Target, a DUF4304 domain-containing protein from Bacteroidota: MAKCDPITYEGVTRQIFEGLKQELEAKGFSVPGPSGIISGPFSIQVEYDWSEGNQTLYTRVVDKSFFVPCSQIHDQLSQALNKYIA

Starting minibinder: DRASRQLDALMRYAKRLEAQAEEIPSEELLRGYDRKLRMLKRLRRHFKRILRRGEARGAEAKMLRFFVEQLGLMIESLKRMIAAKRAEHAAAQ

Modelled complex:
């Protein structure tokens, strides 16, 4: 069951996706391949599906604690992606 | 590692309150929220101390700085939620 509205990021090239993966792993999250569940600290789980051909990254927060706002999670994803977008 | 396990334990305990978030506020629920707020603050102070003492290096230090930042945001969010719940409780009296 979704805890937040899904967000699809556009323009996510392979370089950008790999950068996101590295950033999240450095923060203690697991990113198993091009699609799956990002999981790690704070009991946060994010379903994701990266389409290299379409350069889209679908995301949907599926688990979080009640006092963690969706914006906090979305901001972290956006910040991580923006580091690798020229 | 140990910091990640400490954080996970706290967050799992906090998730048990999630089932109660839809309930009408009561003194017991508010005391539980206050206890969680204190636990979050204590853990954040603990991680900050590790960083100040130089006890974490490299990747661990980067991860702990991220944890400290995120705990700060969560503390502020929980404070706002507690204030809202208290206002609801006072209005019901």
């Amino acid at each position: 069951m979704a805890k937040c509205d899904p967000i699809t990021y556009e323009g996510v090239t392979r370089q950008i996706f790999e950068g996101l993966k590295q950033e999240l792993e450095a923060k203690g999250f697991s990113v198993p391949g091009p699609s799956g569940i990002i999981s790690g600290p704070f009991s946060i789980q994010v379903e994701y599906d990266w389409s290299e051909g379409n350069q889209t990254l679908y995301t949907r927060v599926v688990d979080k604690s009640f006092f963690v706002p969706c914006s906090q999670i979305h901001d972290q994803l956006s910040q991580a992606l923006n580091k690798y977008i020229a | 590692d140990r910091a990640s396990r400490q954080l996970d334990a706290l967050m799992r305990y906090a998730k048990r309150l999630e089932a109660q978030a839809e309930e009408i506020p009561s003194e017991e629920l508010l005391r539980g929220y206050d206890r969680k707020l204190r636990m979050l603050k204590r853990l954040r102070r603990h991680f900050k101390r590790i960083l100040r003492r130089g006890e974490a290096r490299g990747a661990e230090a980067k991860m702990l700085r991220f944890f400290v930042e995120q705990l700060g945001l969560m503390i502020e969010s929980l404070k706002r939620m507690i204030a809202a719940k208290r206002a609801e409780h006072a209005a019901a009296q």

All structures and binding outcomes here are computed predictions, not measurements.

## Variant 1

The first template, or best design so far, is the starting minibinder. Its F67 rests on target P41 and F42, while its Q70 touches target F42 and Q76 and hydrogen-bonds to Q72. Do F67->Y and Q70->N weaken predicted binding?

Result: Yes, they do. Y67 keeps its partners and N70 hydrogen-bonds to target Q72 and Q76, but binder M11 and L40 lose contact with target F67. The pair may shift how the binder sits.

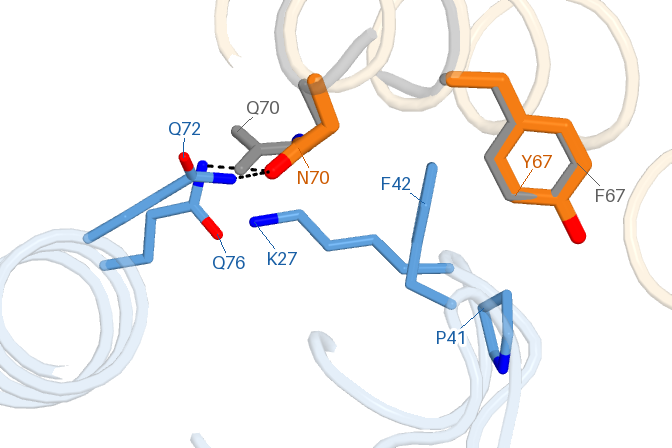
Q70->N and F67->Y (old side chains gray, new orange) beside target P41, F42, Q72 and Q76 (blue). Throughout, dashed lines are the polar contacts of just the one model drawn; some don't hold up in repeat predictions, and the text doesn't count them.

## Variant 2

Binder L7 touches target F42, binder A14 touches target F67, and binder F66 lies against target K27, F29, F42 and Q76. Is the L7->V, A14->S, F66->Y variant predicted to bind more strongly than the template?

Result: No, far more weakly. No reliable bound structure emerges. Adding hydroxyls at two largely nonpolar contacts while shortening a third may be responsible.

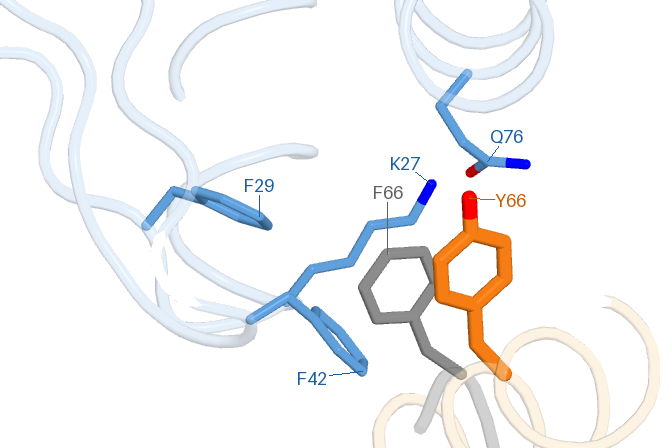
F66->Y, overlaid on the template's pose, with target K27, F29, F42 and Q76.

## Variant 3

Binder D8 only grazes target G40, P41 and F42, whereas binder M74 nestles among target F42, F67, V68 and Q72. Do D8->N and M74->A loosen or tighten the predicted grip?

Result: They loosen it greatly, leaving the binder's placement uncertain. Alanine probably leaves a gap where methionine bridges several hydrophobic residues, though its effect is not isolated.

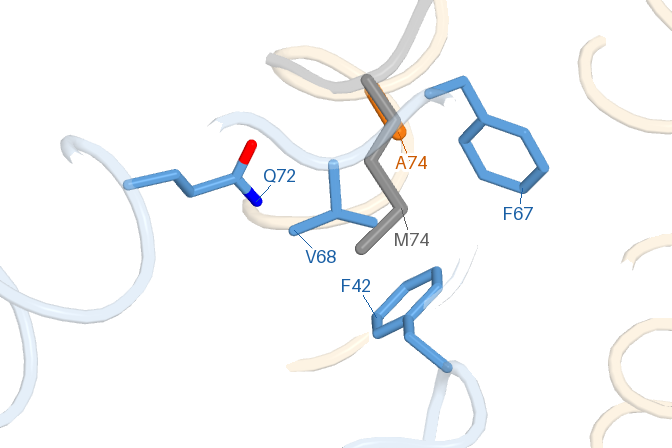
M74->A among target F42, F67, V68 and Q72.

## Variant 4

Binder L7 leans on target F42, and binder R12 just brushes target S43. Do L7->I and R12->Y raise predicted binding?

Result: No, it stays about level, and the template is kept. I7 still meets target F42 and Y12 remains marginal, although binder F66 loses its contact with that target ring. Isoleucine appears an adequate hydrophobic substitute.

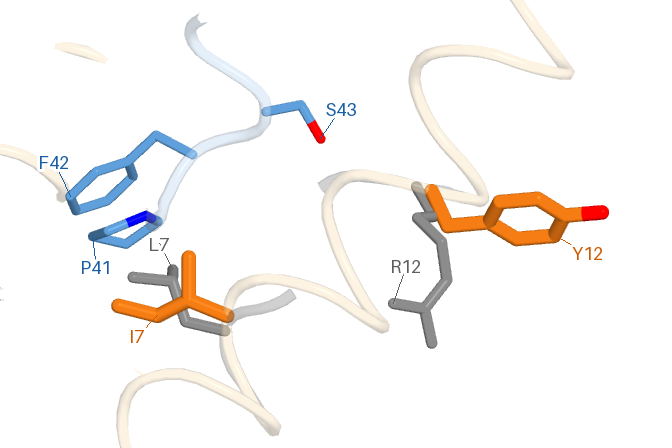
L7->I and R12->Y near target P41, F42 and S43.

## Variant 5

Binder K62 forms a salt bridge with target E23, and binder F66 covers target K27, F29, F42 and Q76. Binder S77 hydrogen-bonds to the backbone of target F67 and touches P69. With K62->R, F66->I and S77->E, is predicted binding better or worse?

Result: Much worse, with no dependable pose. Arginine preserves the charge, so likelier causes are the lost aromatic ring or a charged glutamate crowding the target backbone.

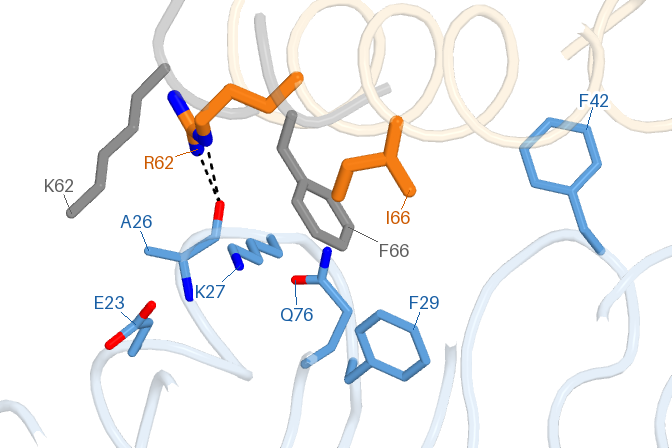
F66->I and K62->R with target E23, K27, F29, F42 and Q76.

## Variant 6

Binder A21 has no stable partner, binder F66 meets target K27, F29, F42 and Q76, and binder F67 meets target P41 and F42. Do A21->M, F66->Q and F67->L weaken modelled binding?

Result: Yes, severely. The complex cannot be modelled with confidence. Removing both rings plausibly strips much of the nonpolar cover from target F42.

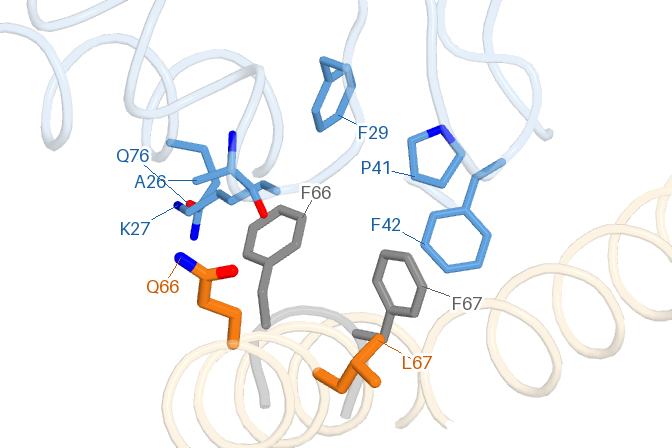
F66->Q and F67->L facing target K27, F29, P41, F42 and Q76.

## Variant 7

Binder L7 and L71 press on target F42 from the first and third helices. Is the L7->I, L71->P variant expected to be a stronger binder than the template?

Result: No, a far weaker one, without a trustworthy pose. Since variant 4 tolerates I7, suspicion falls on proline, which lacks the backbone hydrogen-bond donor a helix needs.

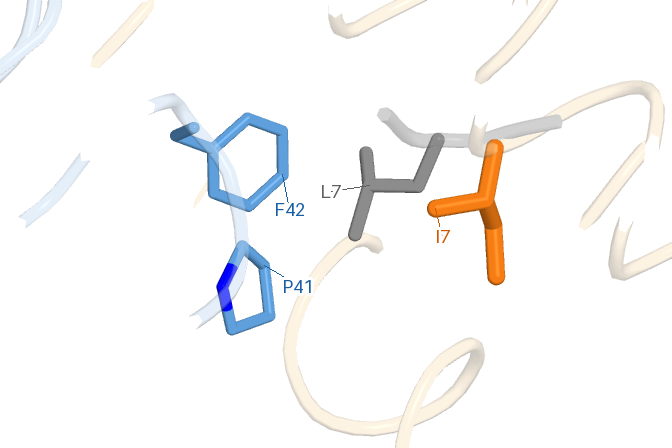
L7->I beside target P41 and F42.

## Variant 8

Binder K15 pairs with the charge of target D63, and binder S77 touches target P69 and hydrogen-bonds to the target's F67 backbone. Do K15->H and S77->V weaken or strengthen the predicted grip?

Result: They weaken it sharply, and no clear binding arrangement remains. Histidine is shorter than lysine and mostly neutral, while valine has no hydroxyl, so both polar links may be lost.

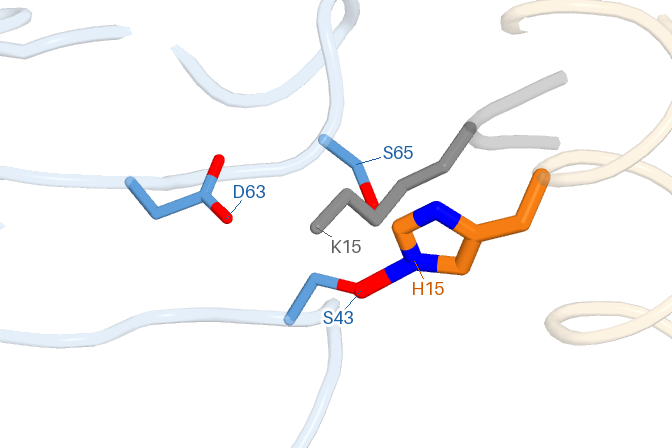
K15->H near target S43, D63 and S65.

## Variant 9

Binder M74 contacts target F42, F67, V68 and Q72, and binder L78 rests on target F66 and F67. Do M74->F and L78->P raise predicted binding?

Result: No, they lower it steeply, and the pose is unresolved. Proline probably distorts the third helix, so this pair says little about a ring at position 74.

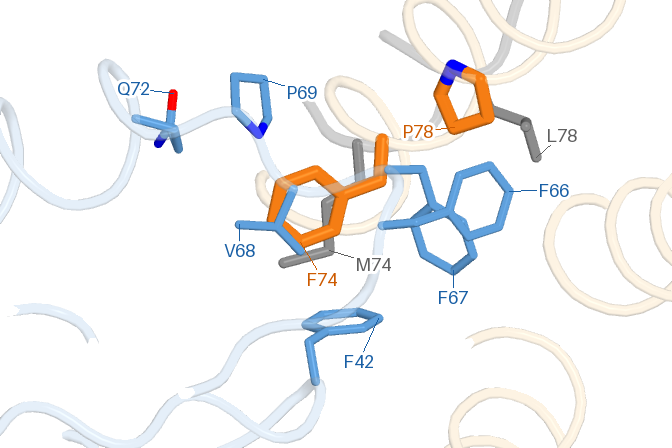
M74->F and L78->P with target F42, F66, F67, V68 and Q72.

## Variant 10

Binder L7 sits against target F42, and binder Y33, on the second helix, against target F66. Is the L7->Y, Y33->F variant predicted to bind better or worse?

Result: Far worse, with no reliable contacts to inspect. Tyrosine may be too bulky at position 7, but the missing hydroxyl at 33 could also matter.

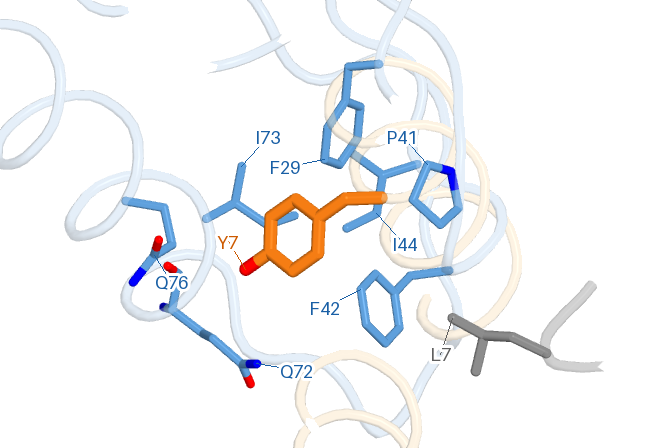
L7->Y, overlaid on the template's pose, near target F29, P41, F42 and I44.

## Variant 11

Binder K15 makes a salt bridge to target D63, while binder K36, on the second helix, has no lasting target contact. Do K15->N and K36->L weaken predicted binding?

Result: No, they strengthen it greatly, and both enter the template. N15 hydrogen-bonds to target S43 and S65, and L36 settles on target F66 and F67. Leucine suits those nonpolar rings and may outweigh the lost salt bridge, although neither mutation is tested alone.

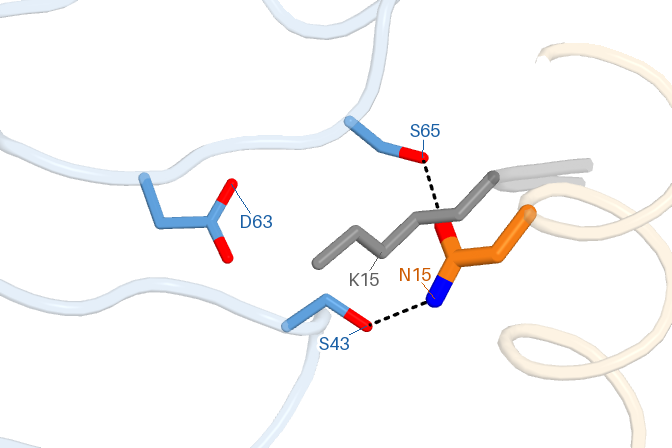
K15->N with target S43, D63 and S65.

## Variant 12

Binder L7, Q70 and L71 all touch target F42. L7 also reaches target P41, and Q70 meets target Q76 and hydrogen-bonds to Q72. Is the L7->F, Q70->Y, L71->M variant a stronger predicted binder than the template?

Result: No, a much weaker one. All three still touch target F42, and Y70 adds target I44. However, binder F66 loses target F42, binder A14 loses target F67, and binder N15 loses its bond to target S43. Extra bulk may displace neighboring contacts.

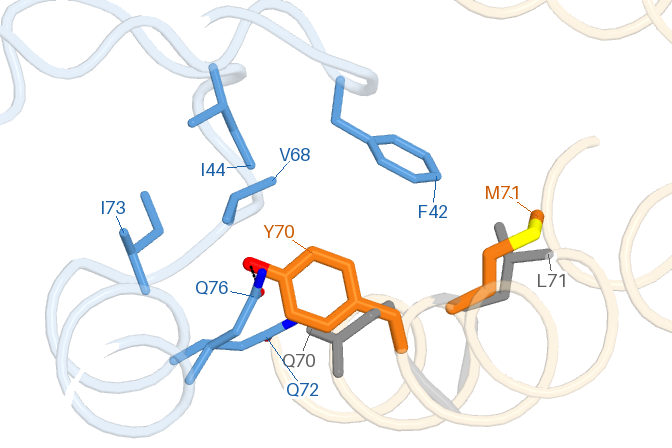
Q70->Y and L71->M beside target F42, I44, Q72 and Q76.

## Variant 13

Binder M11 now touches target F42, and binder M74 spans target F42, F67 and V68. Do M11->F and M74->P loosen or tighten the modelled grip?

Result: They loosen it greatly. F11 reaches target F42, S43, S65, F67 and V68, but P74 loses target F42 and binder F66 loses target Q76. Proline in the third helix probably costs more than any gain from the ring.

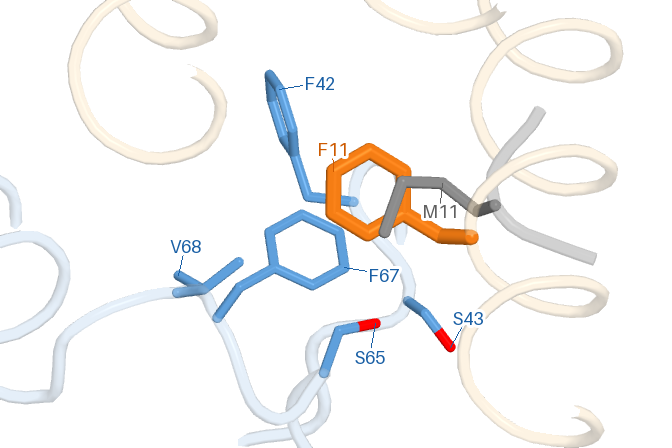
M11->F among target F42, S43, S65, F67 and V68.

## Variant 14

Binder L10 makes no consistent target contact, and in this template binder K62 only skims target A26. Do L10->V and K62->Y raise predicted binding?

Result: They do, and both are carried forward. Y62 lies along target E23, A26 and K27 and hydrogen-bonds to target E23 and K83. V10 stays off the interface, so the ring's broad contact with the target helix is the likelier explanation.

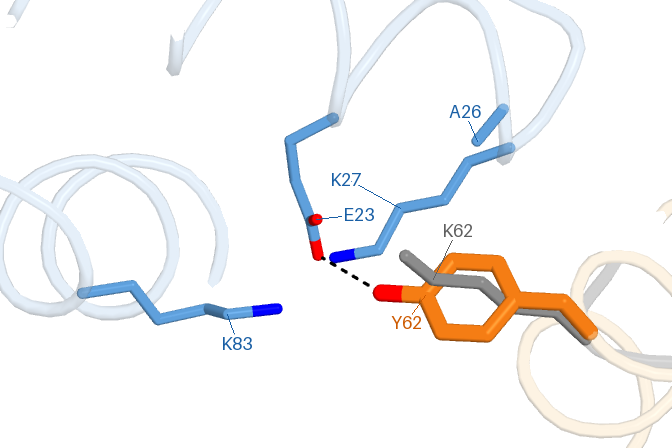
K62->Y with target E23, A26, K27 and K83.

## Variant 15

Binder F67, Q70 and M74 surround target F42, and respectively also engage target P41, target Q72, and target F67 and V68. With F67->N, Q70->Y and M74->E, is predicted binding better or worse?

Result: Far worse, and the binder finds no convincing position. Burying asparagine and charged glutamate against a hydrophobic patch is probably costly, and Y70 may add crowding.

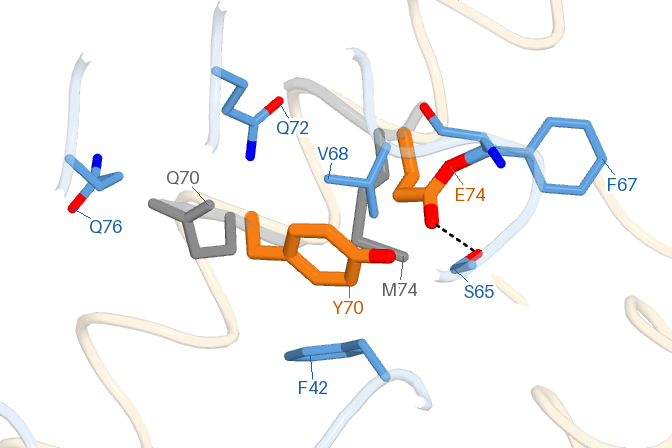
M74->E and Q70->Y near target F42, F67, V68, Q72 and Q76.

## Variant 16

Binder L36 covers target F66 and F67. Binder Y62 rests on target E23, A26 and K27, with hydrogen bonds to target E23 and K83. Do L36->M and Y62->P weaken predicted binding?

Result: Yes, they do. M36 keeps both partners, but P62 has no stable contact, suggesting that the loss of tyrosine drives the decline.

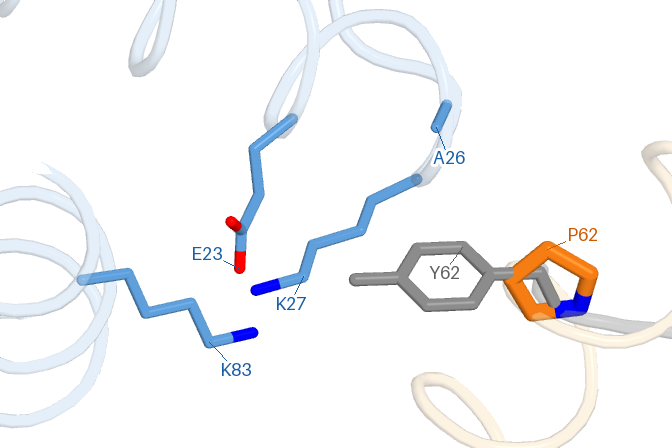
Y62->P beside target E23, A26, K27 and K83.

## Variant 17

Binder F67 touches target P41 and F42, and binder L73 touches target Q72. Is the F67->M, L73->I variant predicted to bind more strongly than the template?

Result: No, about equally, so the template stands. M67 gives up target P41 but keeps F42, I73 retains target Q72, and binder S77 picks up target P69. Hydrophobic cover at binder position 67 apparently need not be aromatic.

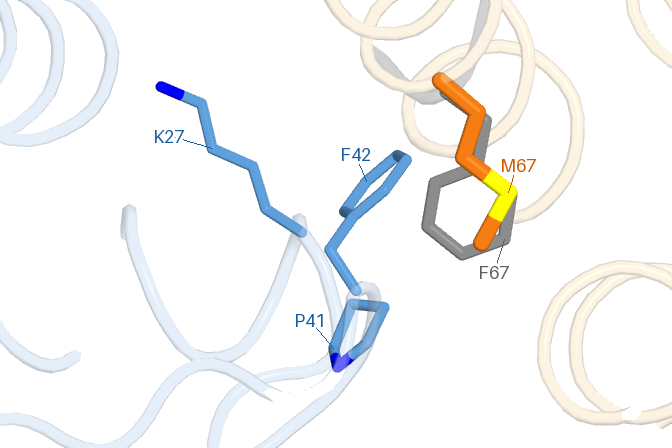
F67->M near target K27, P41 and F42.

## Variant 18

Binder N15 hydrogen-bonds to target S43, binder M74 touches target F42, F67 and V68, and binder M81 touches target F66 and F67. Do N15->K, M74->Y and M81->F weaken or strengthen the predicted grip?

Result: They strengthen it, and all three are kept. K15 restores the salt bridge to target D63. Y74 and F81 retain the methionines' partners, and Y74 adds a hydrogen bond to the backbone of target F42. These gains seem to outweigh binder Y62's lost hydrogen bonds, though no single mutation can take the credit.

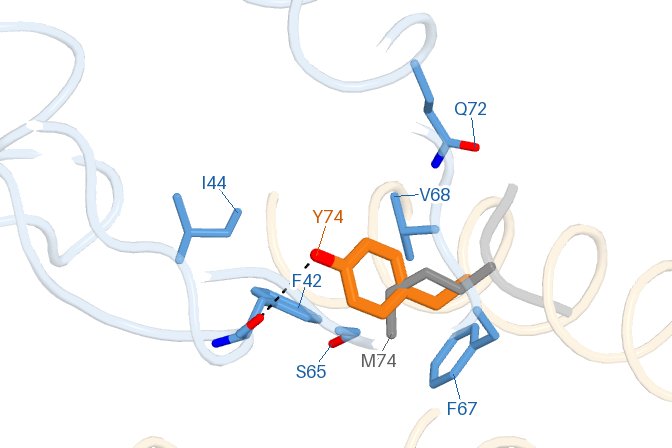
M74->Y among target F42, F67 and V68.

## What the target wants

The best design carries L10->V, K36->L, K62->Y, M74->Y and M81->F, and is predicted to bind far better than the start: DRASRQLDAVMRYAKRLEAQAEEIPSEELLRGYDRLLRMLKRLRRHFKRILRRGEARGAEAYMLRFFVEQLGLYIESLKRFIAAKRAEHAAAQ

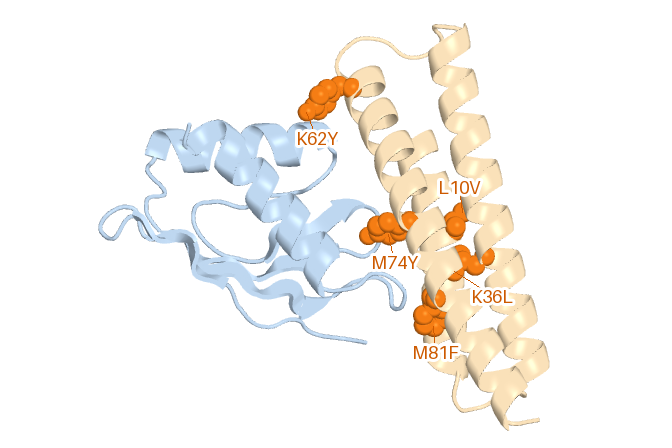
The final complex, with the target pale blue, the binder pale orange and side chains that differ from the start as orange spheres.

The predictions favor hydrophobic cover for three phenylalanines in the target's loops. Binder L7, M11, F66, F67 and L71 enclose target F42, with isoleucine tolerated at 7 and methionine at 67. Binder Y33, L36, L78 and F81 cover the target's F66 and F67 pair. Position 74 links the two patches and suits methionine or tyrosine, whose hydroxyl can reach the target backbone.

Around this core, the favored designs have tyrosine at 62 against target A26 and K27, glutamine at 70 bonding to target Q72 or Q76, and a small serine at 77. Position 15 takes lysine for target D63 or asparagine for target S43.

Because the mutations come in groups, the warnings are inferences. The predictions argue against proline in the third helix, replacing binder F66, alanine or glutamate at 74, and bulky rings at 7 or 70.